The target was acyl carrier protein from Helicobacter, possibly a single domain of it: MEIVEKLFQEIGREDVTRDMEDLLEDGIIDSVDVIAFLSAAEKYYNKPISADFIEFDSFSNFANIRAMLDRALQGQ

The starting binder was a nanobody (VHH), numbered sequentially along the chain: QVQLVESGGGPVEAGGSLRLSCAASGRTSSNFYMAWFRQAPGKEREFLSVLLWALGLASIADSVKGRFTMSRDPAKITVYLQMNGLKPEDTAVYYCAAVKSLYGKRYNDYDSYDDWGQGTQVTVSS

The two are predicted to dock like this:
Amino acid sequence: MEIVEKLFQEIGREDVTRDMEDLLEDGIIDSVDVIAFLSAAEKYYNKPISADFIEFDSFSNFANIRAMLDRALQGQ
Amino acid sequence: QVQLVESGGGPVEAGGSLRLSCAASGRTSSNFYMAWFRQAPGKEREFLSVLLWALGLASIADSVKGRFTMSRDPAKITVYLQMNGLKPEDTAVYYCAAVKSLYGKRYNDYDSYDDWGQGTQVTVSS
Repeated sequence: MEIVEKLFQEIGREDVTRDMEDLLEDGIIDSVDVIAFLSAAEKYYNKPISADFIEFDSFSNFANIRAMLDRALQGQ
Repeated sequence: QVQLVESGGGPVEAGGSLRLSCAASGRTSSNFYMAWFRQAPGKEREFLSVLLWALGLASIADSVKGRFTMSRDPAKITVYLQMNGLKPEDTAVYYCAAVKSLYGKRYNDYDSYDDWGQGTQVTVSS
């Protein structure tokens, strides 16, 4: 299971799938989902995720979320 | 360590509005969550709202949704709680809190937050 999909399932949003676009822009996910997702990601990786790598379009789709996670965890 | 200073509390009549401010110092603003809690006499601290600083994304507790909103001013490293339609039951000490990372903790649990302001009193008269 792809890690972004797993993390959405962990926060109770198994309805969010990899083929969806504009997730945050279109309100498919909201502020609670973003906050819960980041918290779950930190627990999964056992590392803090620096907000310096989080941009507005970071939560637009699975590809962007994965790219943000890769950058934020790089060098850790 | 983030130092937090709340302001903007005071007496207000029922139906009135107040805007609380919480100024943060000591760290860059891009790396943390900020939250508002309140505590009425004899009660536990109640979660009101949380903001992810990096994106300015805020969530408001259901009990005050529609009346309270949370926002930020990134130039001043400050968050605000706009409170409208105030009721006597909103009387409490209002606290600002911050944490760098939730790390699996719940955003609405006061134990998740590392840094706290001293609080500002809001008193709503009927």

All structures and binding effects described here were computed, not measured.

## Step 1: Asn31Trp

Asn31Trp, in CDR1, was predicted to impair binding. The asparagine had only grazed target Ser50 and Ala51, and the tryptophan did settle against Ala51. Elsewhere, though, binder Leu52 left target Ile35, and binder Lys105 lost its backbone hydrogen bond to target Ser39. Accommodating the large ring may have cost more than it returned.

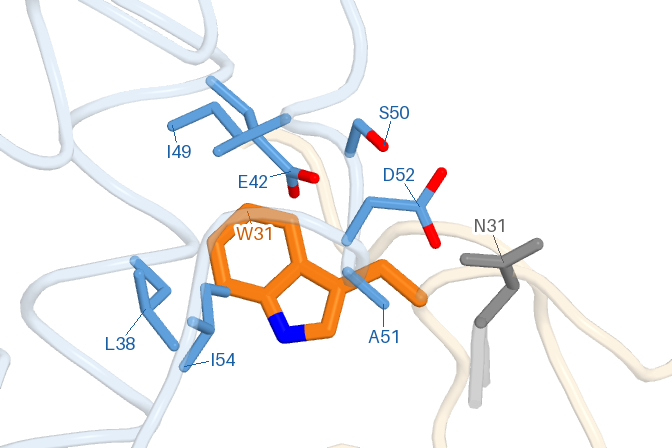
Asn31Trp near target Ser50, Ala51 and Asp52, with the old side chain gray, the new one orange and target residues blue. Here and below, any dashes link polar atoms that lie close in one sampled model; the text goes by what most predictions agree on, which may be fewer bonds.

## Step 2: Leu55Phe, Ser59Asp, Tyr107Phe

Leu55Phe and Ser59Asp in CDR2, with Tyr107Phe in CDR3, scored below the baseline. The nanobody shifted on the target. Its residue 55 moved from target Ile54 and Glu55 to Val34 and Ile35, while its residue 107 left target Val32 and Ile35 for Glu25 and Phe56. The new aspartate also reached Phe56. Binder Tyr33 and Leu52 came off Ile35, so the new contacts came at the expense of old ones.

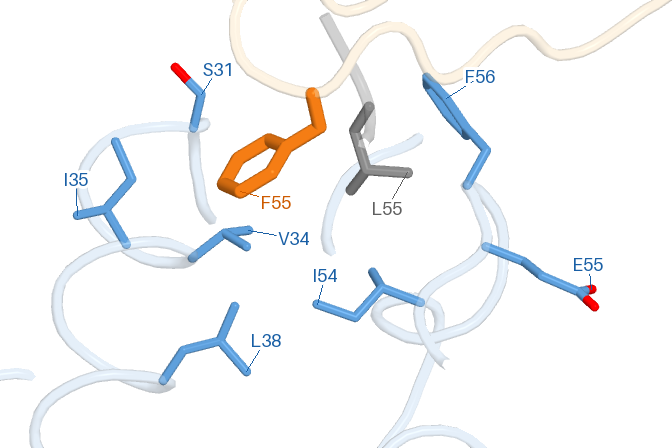
Leu55Phe with target Val34, Ile35, Ile54 and Glu55.

## Step 3: Ala54Asp, Ser101Arg, Lys105Ser

Ala54Asp in CDR2, with Ser101Arg and Lys105Ser in CDR3, was predicted to bind far worse. No reliable complex emerged. The three original residues had touched target Ala51, Glu42 and Ser39, respectively. An aspartate beside a nonpolar spot on an acidic protein could have been costly, as could arginine's bulk, but the effects could not be separated.

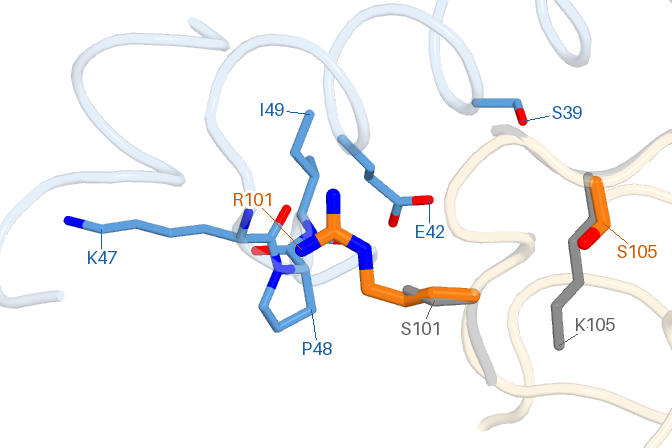
Ser101Arg and Lys105Ser laid onto the earlier pose, near target Ser39, Glu42 and Pro48.

## Step 4: Ala54Ser, Tyr103Arg, Tyr107Val

The combination of Ala54Ser, Tyr103Arg and Tyr107Val was a poorer predicted binder. In CDR3, Tyr103 had lain along target Glu42, Asn46, Lys47 and Pro48 and hydrogen-bonded to Asn46. Arginine kept only the backbone hydrogen bond to Glu42. Binder Ser54 and Val107 also made lighter contact than the residues they replaced, and new packing between binder Ser101 and target Pro48 apparently did not compensate.

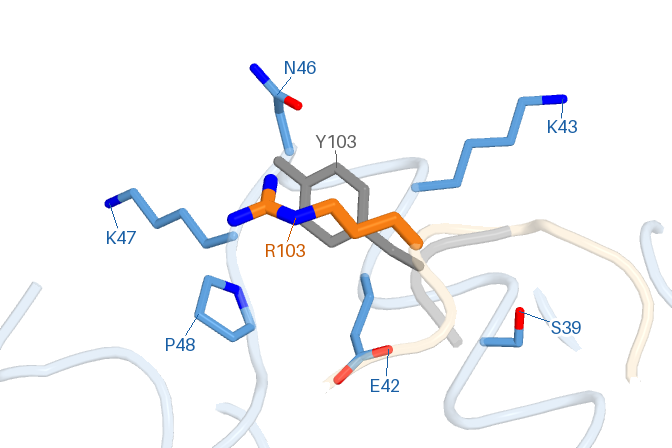
Tyr103Arg beside target Glu42, Asn46, Lys47 and Pro48.

## Step 5: Met34Val, Lys105Arg, Tyr107Val, Ser112Thr

Met34Val in CDR1, with Lys105Arg, Tyr107Val and Ser112Thr in CDR3, was predicted to improve binding and became the baseline. The local contacts did not explain why. Binder positions 34 and 112 had no lasting contact before or after, Arg105 lacked the lysine's backbone bond to target Ser39, and Val107 only brushed target Ile35.

The neighbors rearranged, however. Binder Tyr33 and Leu52 moved from target Ile35 to Ala51 and Ile54, respectively, and binder Ser29 replaced Ser30 in bonding to target Asp52. The loops may have seated better as a whole.

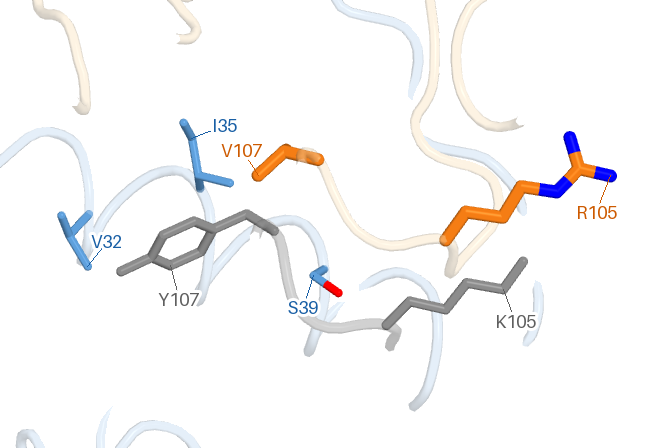
Tyr107Val and Lys105Arg near target Val32, Ile35 and Ser39.

## Step 6: Ser101Tyr

Ser101Tyr scored about level with the baseline and was not kept. The CDR3 serine had been hydrogen-bonding to the backbone of target Ile49 and Ser50, whereas tyrosine rested against Glu42, Pro48 and Ile49. CDR1 also gained some contacts and lost others. This looked like an even trade of polar bonding for surface coverage.

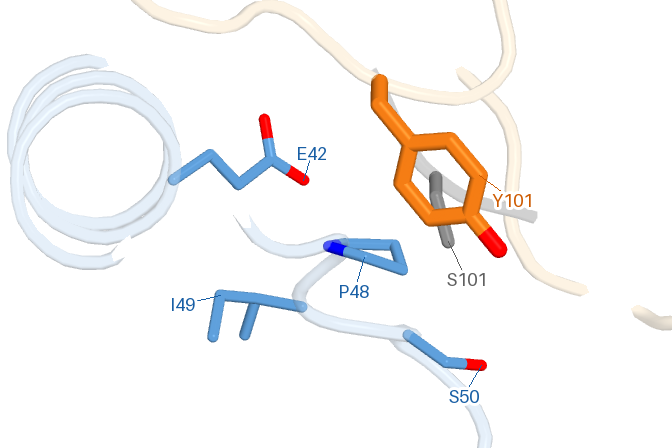
Ser101Tyr among target Glu42, Pro48, Ile49 and Ser50.

## Step 7: Lys100Ile, Leu102Phe, Gly104Ala

Three CDR3 substitutions, Lys100Ile, Leu102Phe and Gly104Ala, were together predicted to bind worse. Lys100 had lain against target Asp52 and formed a salt bridge with it. Isoleucine kept only the backbone pairing with target Ala51. Binder positions 102 and 104 retained their backbone bonds to target Glu42. The missing charge pair was a plausible cause, although CDR2 also lost contact with target Leu24 and Glu55.

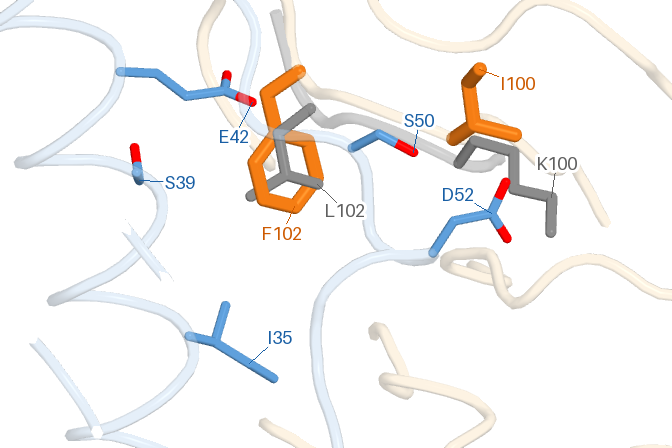
Lys100Ile and Leu102Phe with target Ser39, Glu42 and Asp52.

## Step 8: Lys100Tyr

On its own, Lys100Tyr scored below the baseline. The tyrosine lay against target Pro48, giving up both the salt bridge to Asp52 and the backbone pairing with Ala51. Binder Tyr33 and Leu52 slid back to target Ile35. Both replacements of this lysine had now removed its charge and fared worse, suggesting that a long, positive side chain suited this acidic spot.

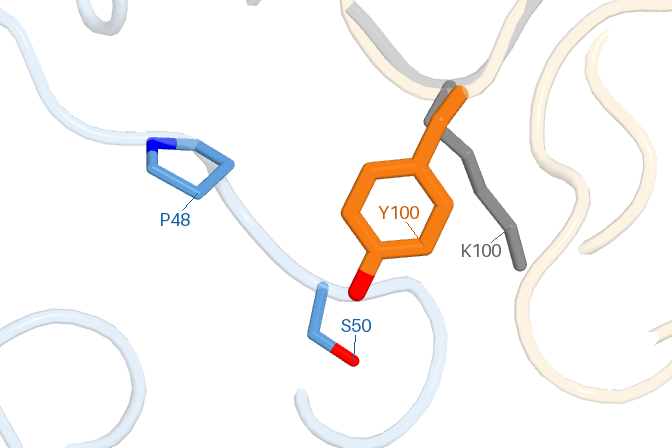
Lys100Tyr near target Pro48 and Ser50, with the old binder laid onto the new pose.

## Step 9: Leu102Phe

Leu102Phe alone gave a poorer predicted binder. The backbone hydrogen bond to target Glu42 survived, but the ring added no packing. Over in CDR2, Ala54 lost target Ile54 and Glu55, and Leu55 lost target Leu24. Similar losses had appeared in step 7, so the phenylalanine may have loosened CDR2 in both variants.

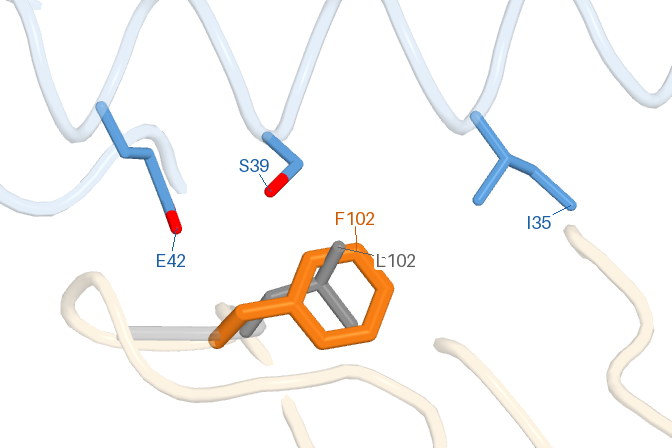
Leu102Phe beside target Ile35, Ser39 and Glu42.

## Step 10: Phe32Met, Leu55Lys, Ser59Phe, Val107Tyr

Phe32Met, Leu55Lys, Ser59Phe and Val107Tyr together were predicted to impair binding severely. The nanobody could no longer be placed with confidence. Its residues 32, 59 and 107 had made only glancing contact, but Leu55 had nestled among target Leu24, Val34, Ile54, Phe56 and Phe59. Putting a charge into that hydrophobic pocket was the likeliest problem, though it was not tested alone.

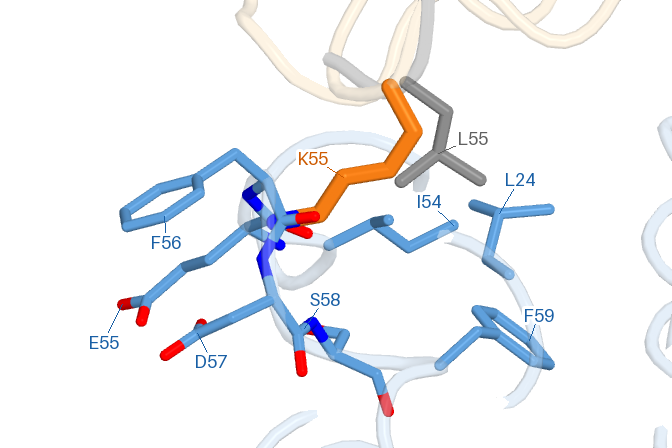
Leu55Lys laid onto the earlier pose, among target Leu24, Ile54, Phe56 and Phe59.

## Step 11: Tyr33Val, Ala54Tyr, Ser101Arg

With Tyr33Val, Ala54Tyr and Ser101Arg, the design scored far below the baseline. Again there was no trustworthy complex. Binder Tyr33 had covered target Ala51, which valine might not reach, and binder Ala54 had sat against target Ile54 and Glu55, perhaps leaving no room for a ring. Arginine replaced the serine that bonded to the target backbone. It had also featured in step 3, but always alongside other suspects.

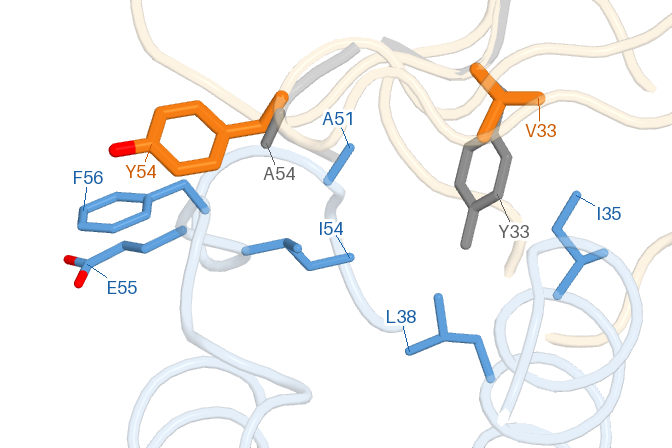
Ala54Tyr and Tyr33Val laid onto the earlier pose, near target Ala51, Ile54 and Glu55.

## Step 12: Leu52Ile

Leu52Ile, in CDR2, was predicted to bind better and was carried forward. Leucine had contacted target Ile54, whereas isoleucine met target Val34, and binder Tyr33 gained packing against target Leu38. The two side chains have the same size and similar hydrophobicity, so the benefit probably came from shape. Branching closer to the backbone may have fitted this helix face more snugly.

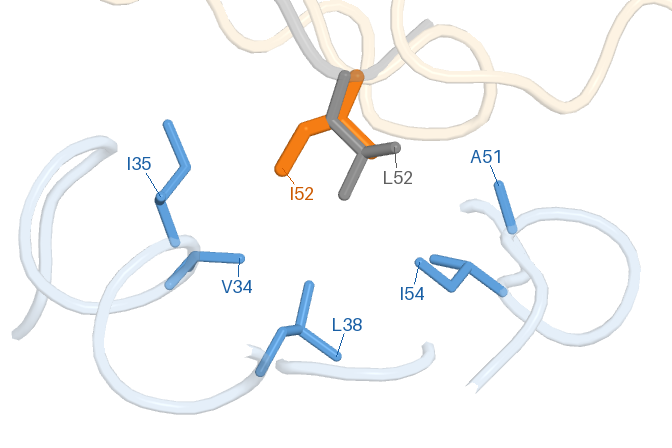
Leu52Ile with target Val34, Leu38 and Ile54.

## Step 13: Gly104Thr

Gly104Thr was a much poorer predicted binder. The CDR3 glycine had made a backbone hydrogen bond to target Glu42, a residue that threonine scarcely reached. New contacts between binder Tyr103 and target Asn46 did not rescue it. Alanine had preserved the bond in step 7, so threonine's larger, branched side chain probably crowded the helix or distorted the loop.

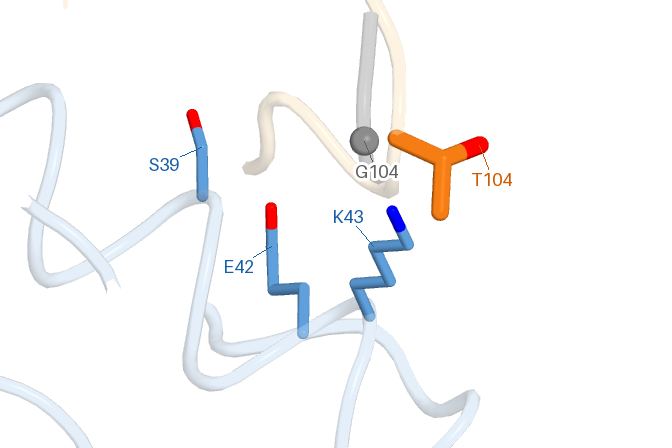
Gly104Thr beside target Ser39, Glu42 and Lys43.

## Step 14: Ala54Ser, Val99Ile, Arg106Ser

Ala54Ser, with Val99Ile and Arg106Ser in CDR3, was predicted to impair binding. The new Ser54 hydrogen-bonded to the backbone of target Ile54, replacing alanine's packing there, and stayed against Glu55. Neither CDR3 position had persistent target contact. Binder Asn31 gained interactions, but binder Tyr33, Leu55 and Leu57 lost target Leu38, Phe59 and Val34, respectively. The added hydrogen bonds seemed to be worth less than the lost hydrophobic packing.

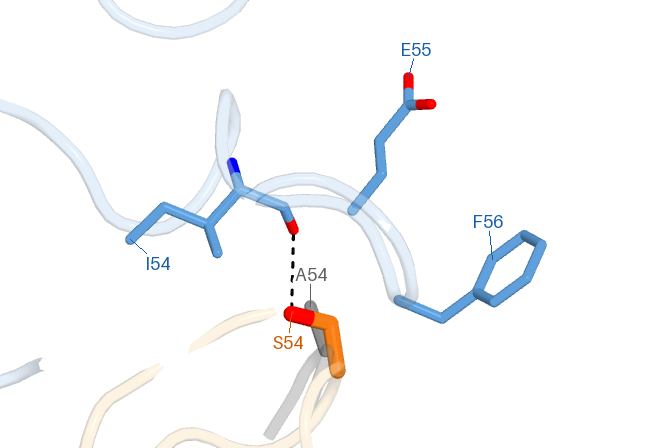
Ala54Ser next to target Ile54, Glu55 and Phe56.

## Step 15: Ser29Leu, Tyr103Asn, Asn108Asp

Ser29Leu in CDR1, with Tyr103Asn and Asn108Asp in CDR3, scored above the baseline and replaced it. Asn103 gave up the tyrosine's contact with target Pro48 but kept the backbone bond to Glu42, so the ring was evidently dispensable in this setting. Neither Leu29 nor Asp108 held on to the target. Binder Ile52 gained packing against target Ile54, but the contacts otherwise offered little explanation, and no single substitution could be credited.

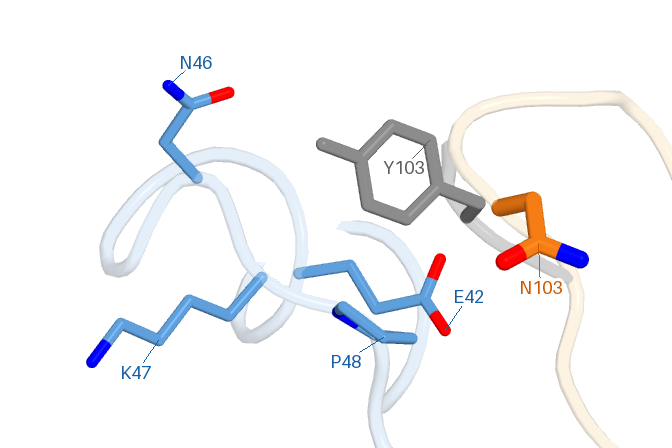
Tyr103Asn with target Glu42, Asn46 and Pro48.

## Step 16: Val50Gln, Ser59Arg, Asn103Gln

Val50Gln and Ser59Arg in CDR2, with Asn103Gln, were predicted to bind worse. Gln50 pressed against target Ile35, which valine had only skimmed, and binder Tyr33 and Ile52 also picked up Ile35. Arg59 remained peripheral, and Gln103 kept the backbone bond to target Glu42. No obvious loss explained the result, although burying a polar amide against an isoleucine may have been unfavorable.

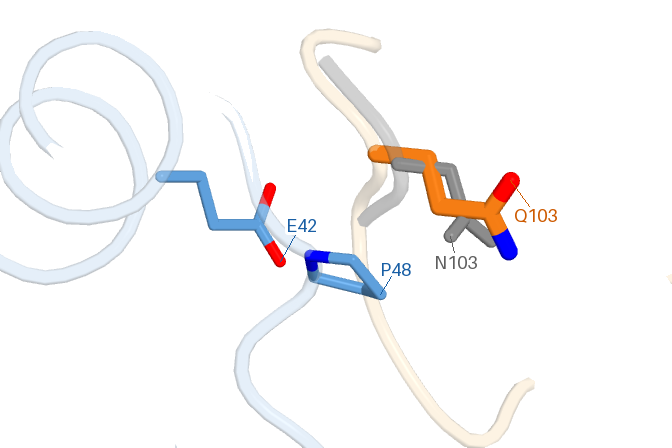
Asn103Gln near target Glu42 and Pro48.

## Step 17: Leu57Trp

Leu57Trp was predicted to impair binding greatly. This CDR2 leucine had fitted between target Leu24, Ser31 and Val34, and with tryptophan no dependable binding geometry was found. Since both residues are hydrophobic, size was the probable obstacle, with too little room for the rigid double ring.

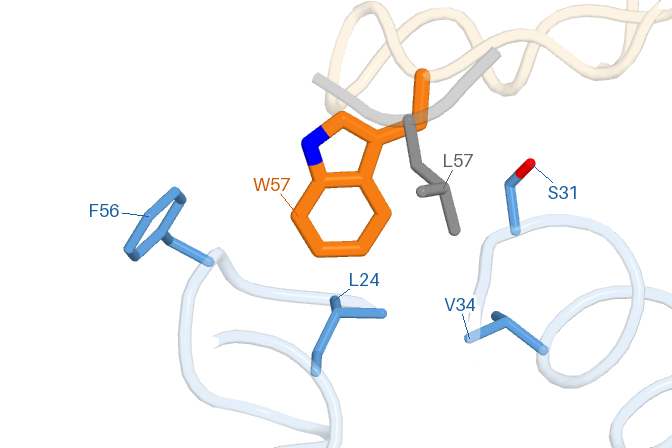
Leu57Trp among target Leu24, Ser31, Val34 and Phe56.

## Step 18: Leu55Phe

Leu55Phe, this time alone, scored far below the baseline. Phenylalanine kept the leucine's contacts with target Leu24, Ile54, Phe56 and Phe59 and added target Val34, while binder Leu57 lost that same valine. This small exchange did not account for so large a drop. The ring may have overfilled the pocket and pushed its neighbor aside.

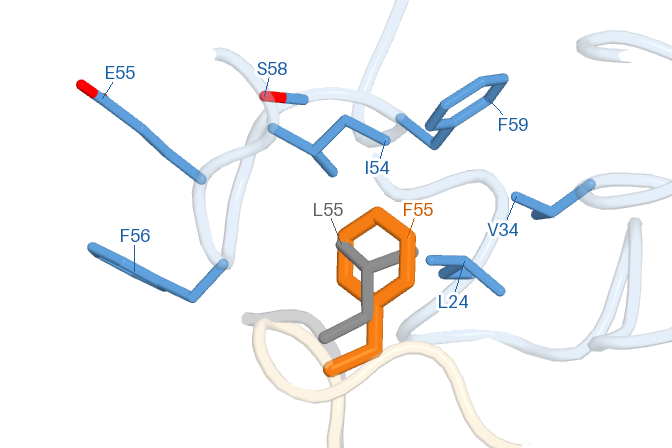
Leu55Phe with target Leu24, Val34, Ile54, Phe56 and Phe59.

## Step 19: Ile52Tyr

Ile52Tyr produced a far poorer predicted binder. Tyrosine reached target Ile35 and Leu38 as well as Ile54, but the whole nanobody shifted. Binder Tyr33 moved from target Leu38 and Ala51 to Ile35, and binder Asn31 lost its packing on target Asp52. The ring seemed to claim the space Tyr33 had used, disrupting the fit around it.

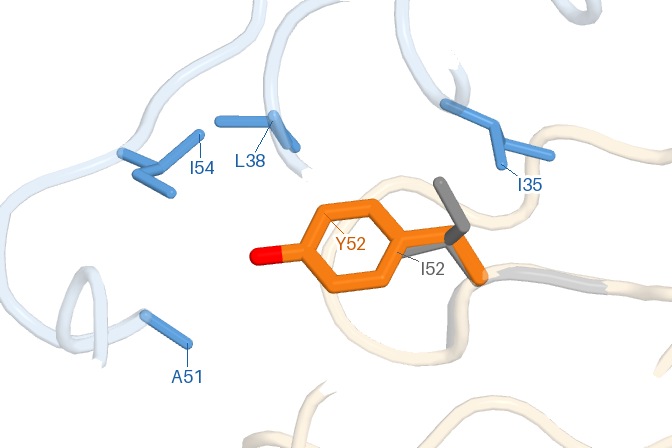
Ile52Tyr near target Ile35, Leu38, Ala51 and Ile54, with the old binder laid onto the new pose.

## What the predictions favor

The best design came from step 15. It carried Ser29Leu, Met34Val, Leu52Ile, Tyr103Asn, Lys105Arg, Tyr107Val, Asn108Asp and Ser112Thr, had a confidently modelled interface, and was predicted to bind far better than the starting nanobody.

Its sequence was: QVQLVESGGGPVEAGGSLRLSCAASGRTLSNFYVAWFRQAPGKEREFLSVLIWALGLASIADSVKGRFTMSRDPAKITVYLQMNGLKPEDTAVYYCAAVKSLNGRRVDDYDTYDDWGQGTQVTVSS

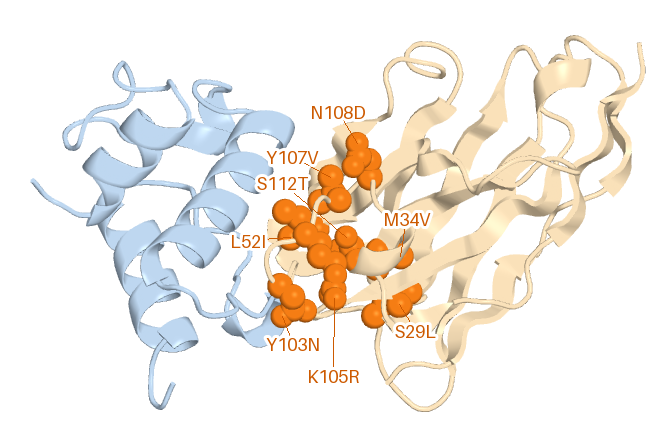
The whole final complex, with the target pale blue, the binder pale orange and side chains that differ from the start as orange spheres.

The predictions favored medium-sized aliphatic side chains against the target's hydrophobic patch. Binder Leu55 filled the pocket formed by target Leu24, Ile54, Phe56 and Phe59, binder Leu57 covered target Leu24, Ser31 and Val34, and binder Ile52 met target Ile54. Around them, the small Ala54 lay against target Ile54 and Glu55, Tyr33 covered target Leu38 and Ala51, Val107 met target Ile35, and the Ala58 backbone bonded to target Ser31.

On the acidic side, they favored lysine at binder position 100, for its salt bridge to target Asp52 and backbone pairing with Ala51. They also favored a CDR3 segment that presented its backbone to target Glu42, with leucine at 102 and glycine at 104. Position 103 did not need a ring, and position 101 accepted serine or tyrosine.

The clearest things to avoid were aromatic rings at binder positions 52, 55 and 57 and threonine at 104, each a large predicted loss on its own. Tryptophan at 31, tyrosine at 100 and phenylalanine at 102 carried smaller penalties. Charges at 54 or 55 and arginine at 101 were suspect, but were seen only in combinations. Overall, the predictions favored side chains that fitted without displacing their neighbors over larger ones that simply touched more of the target.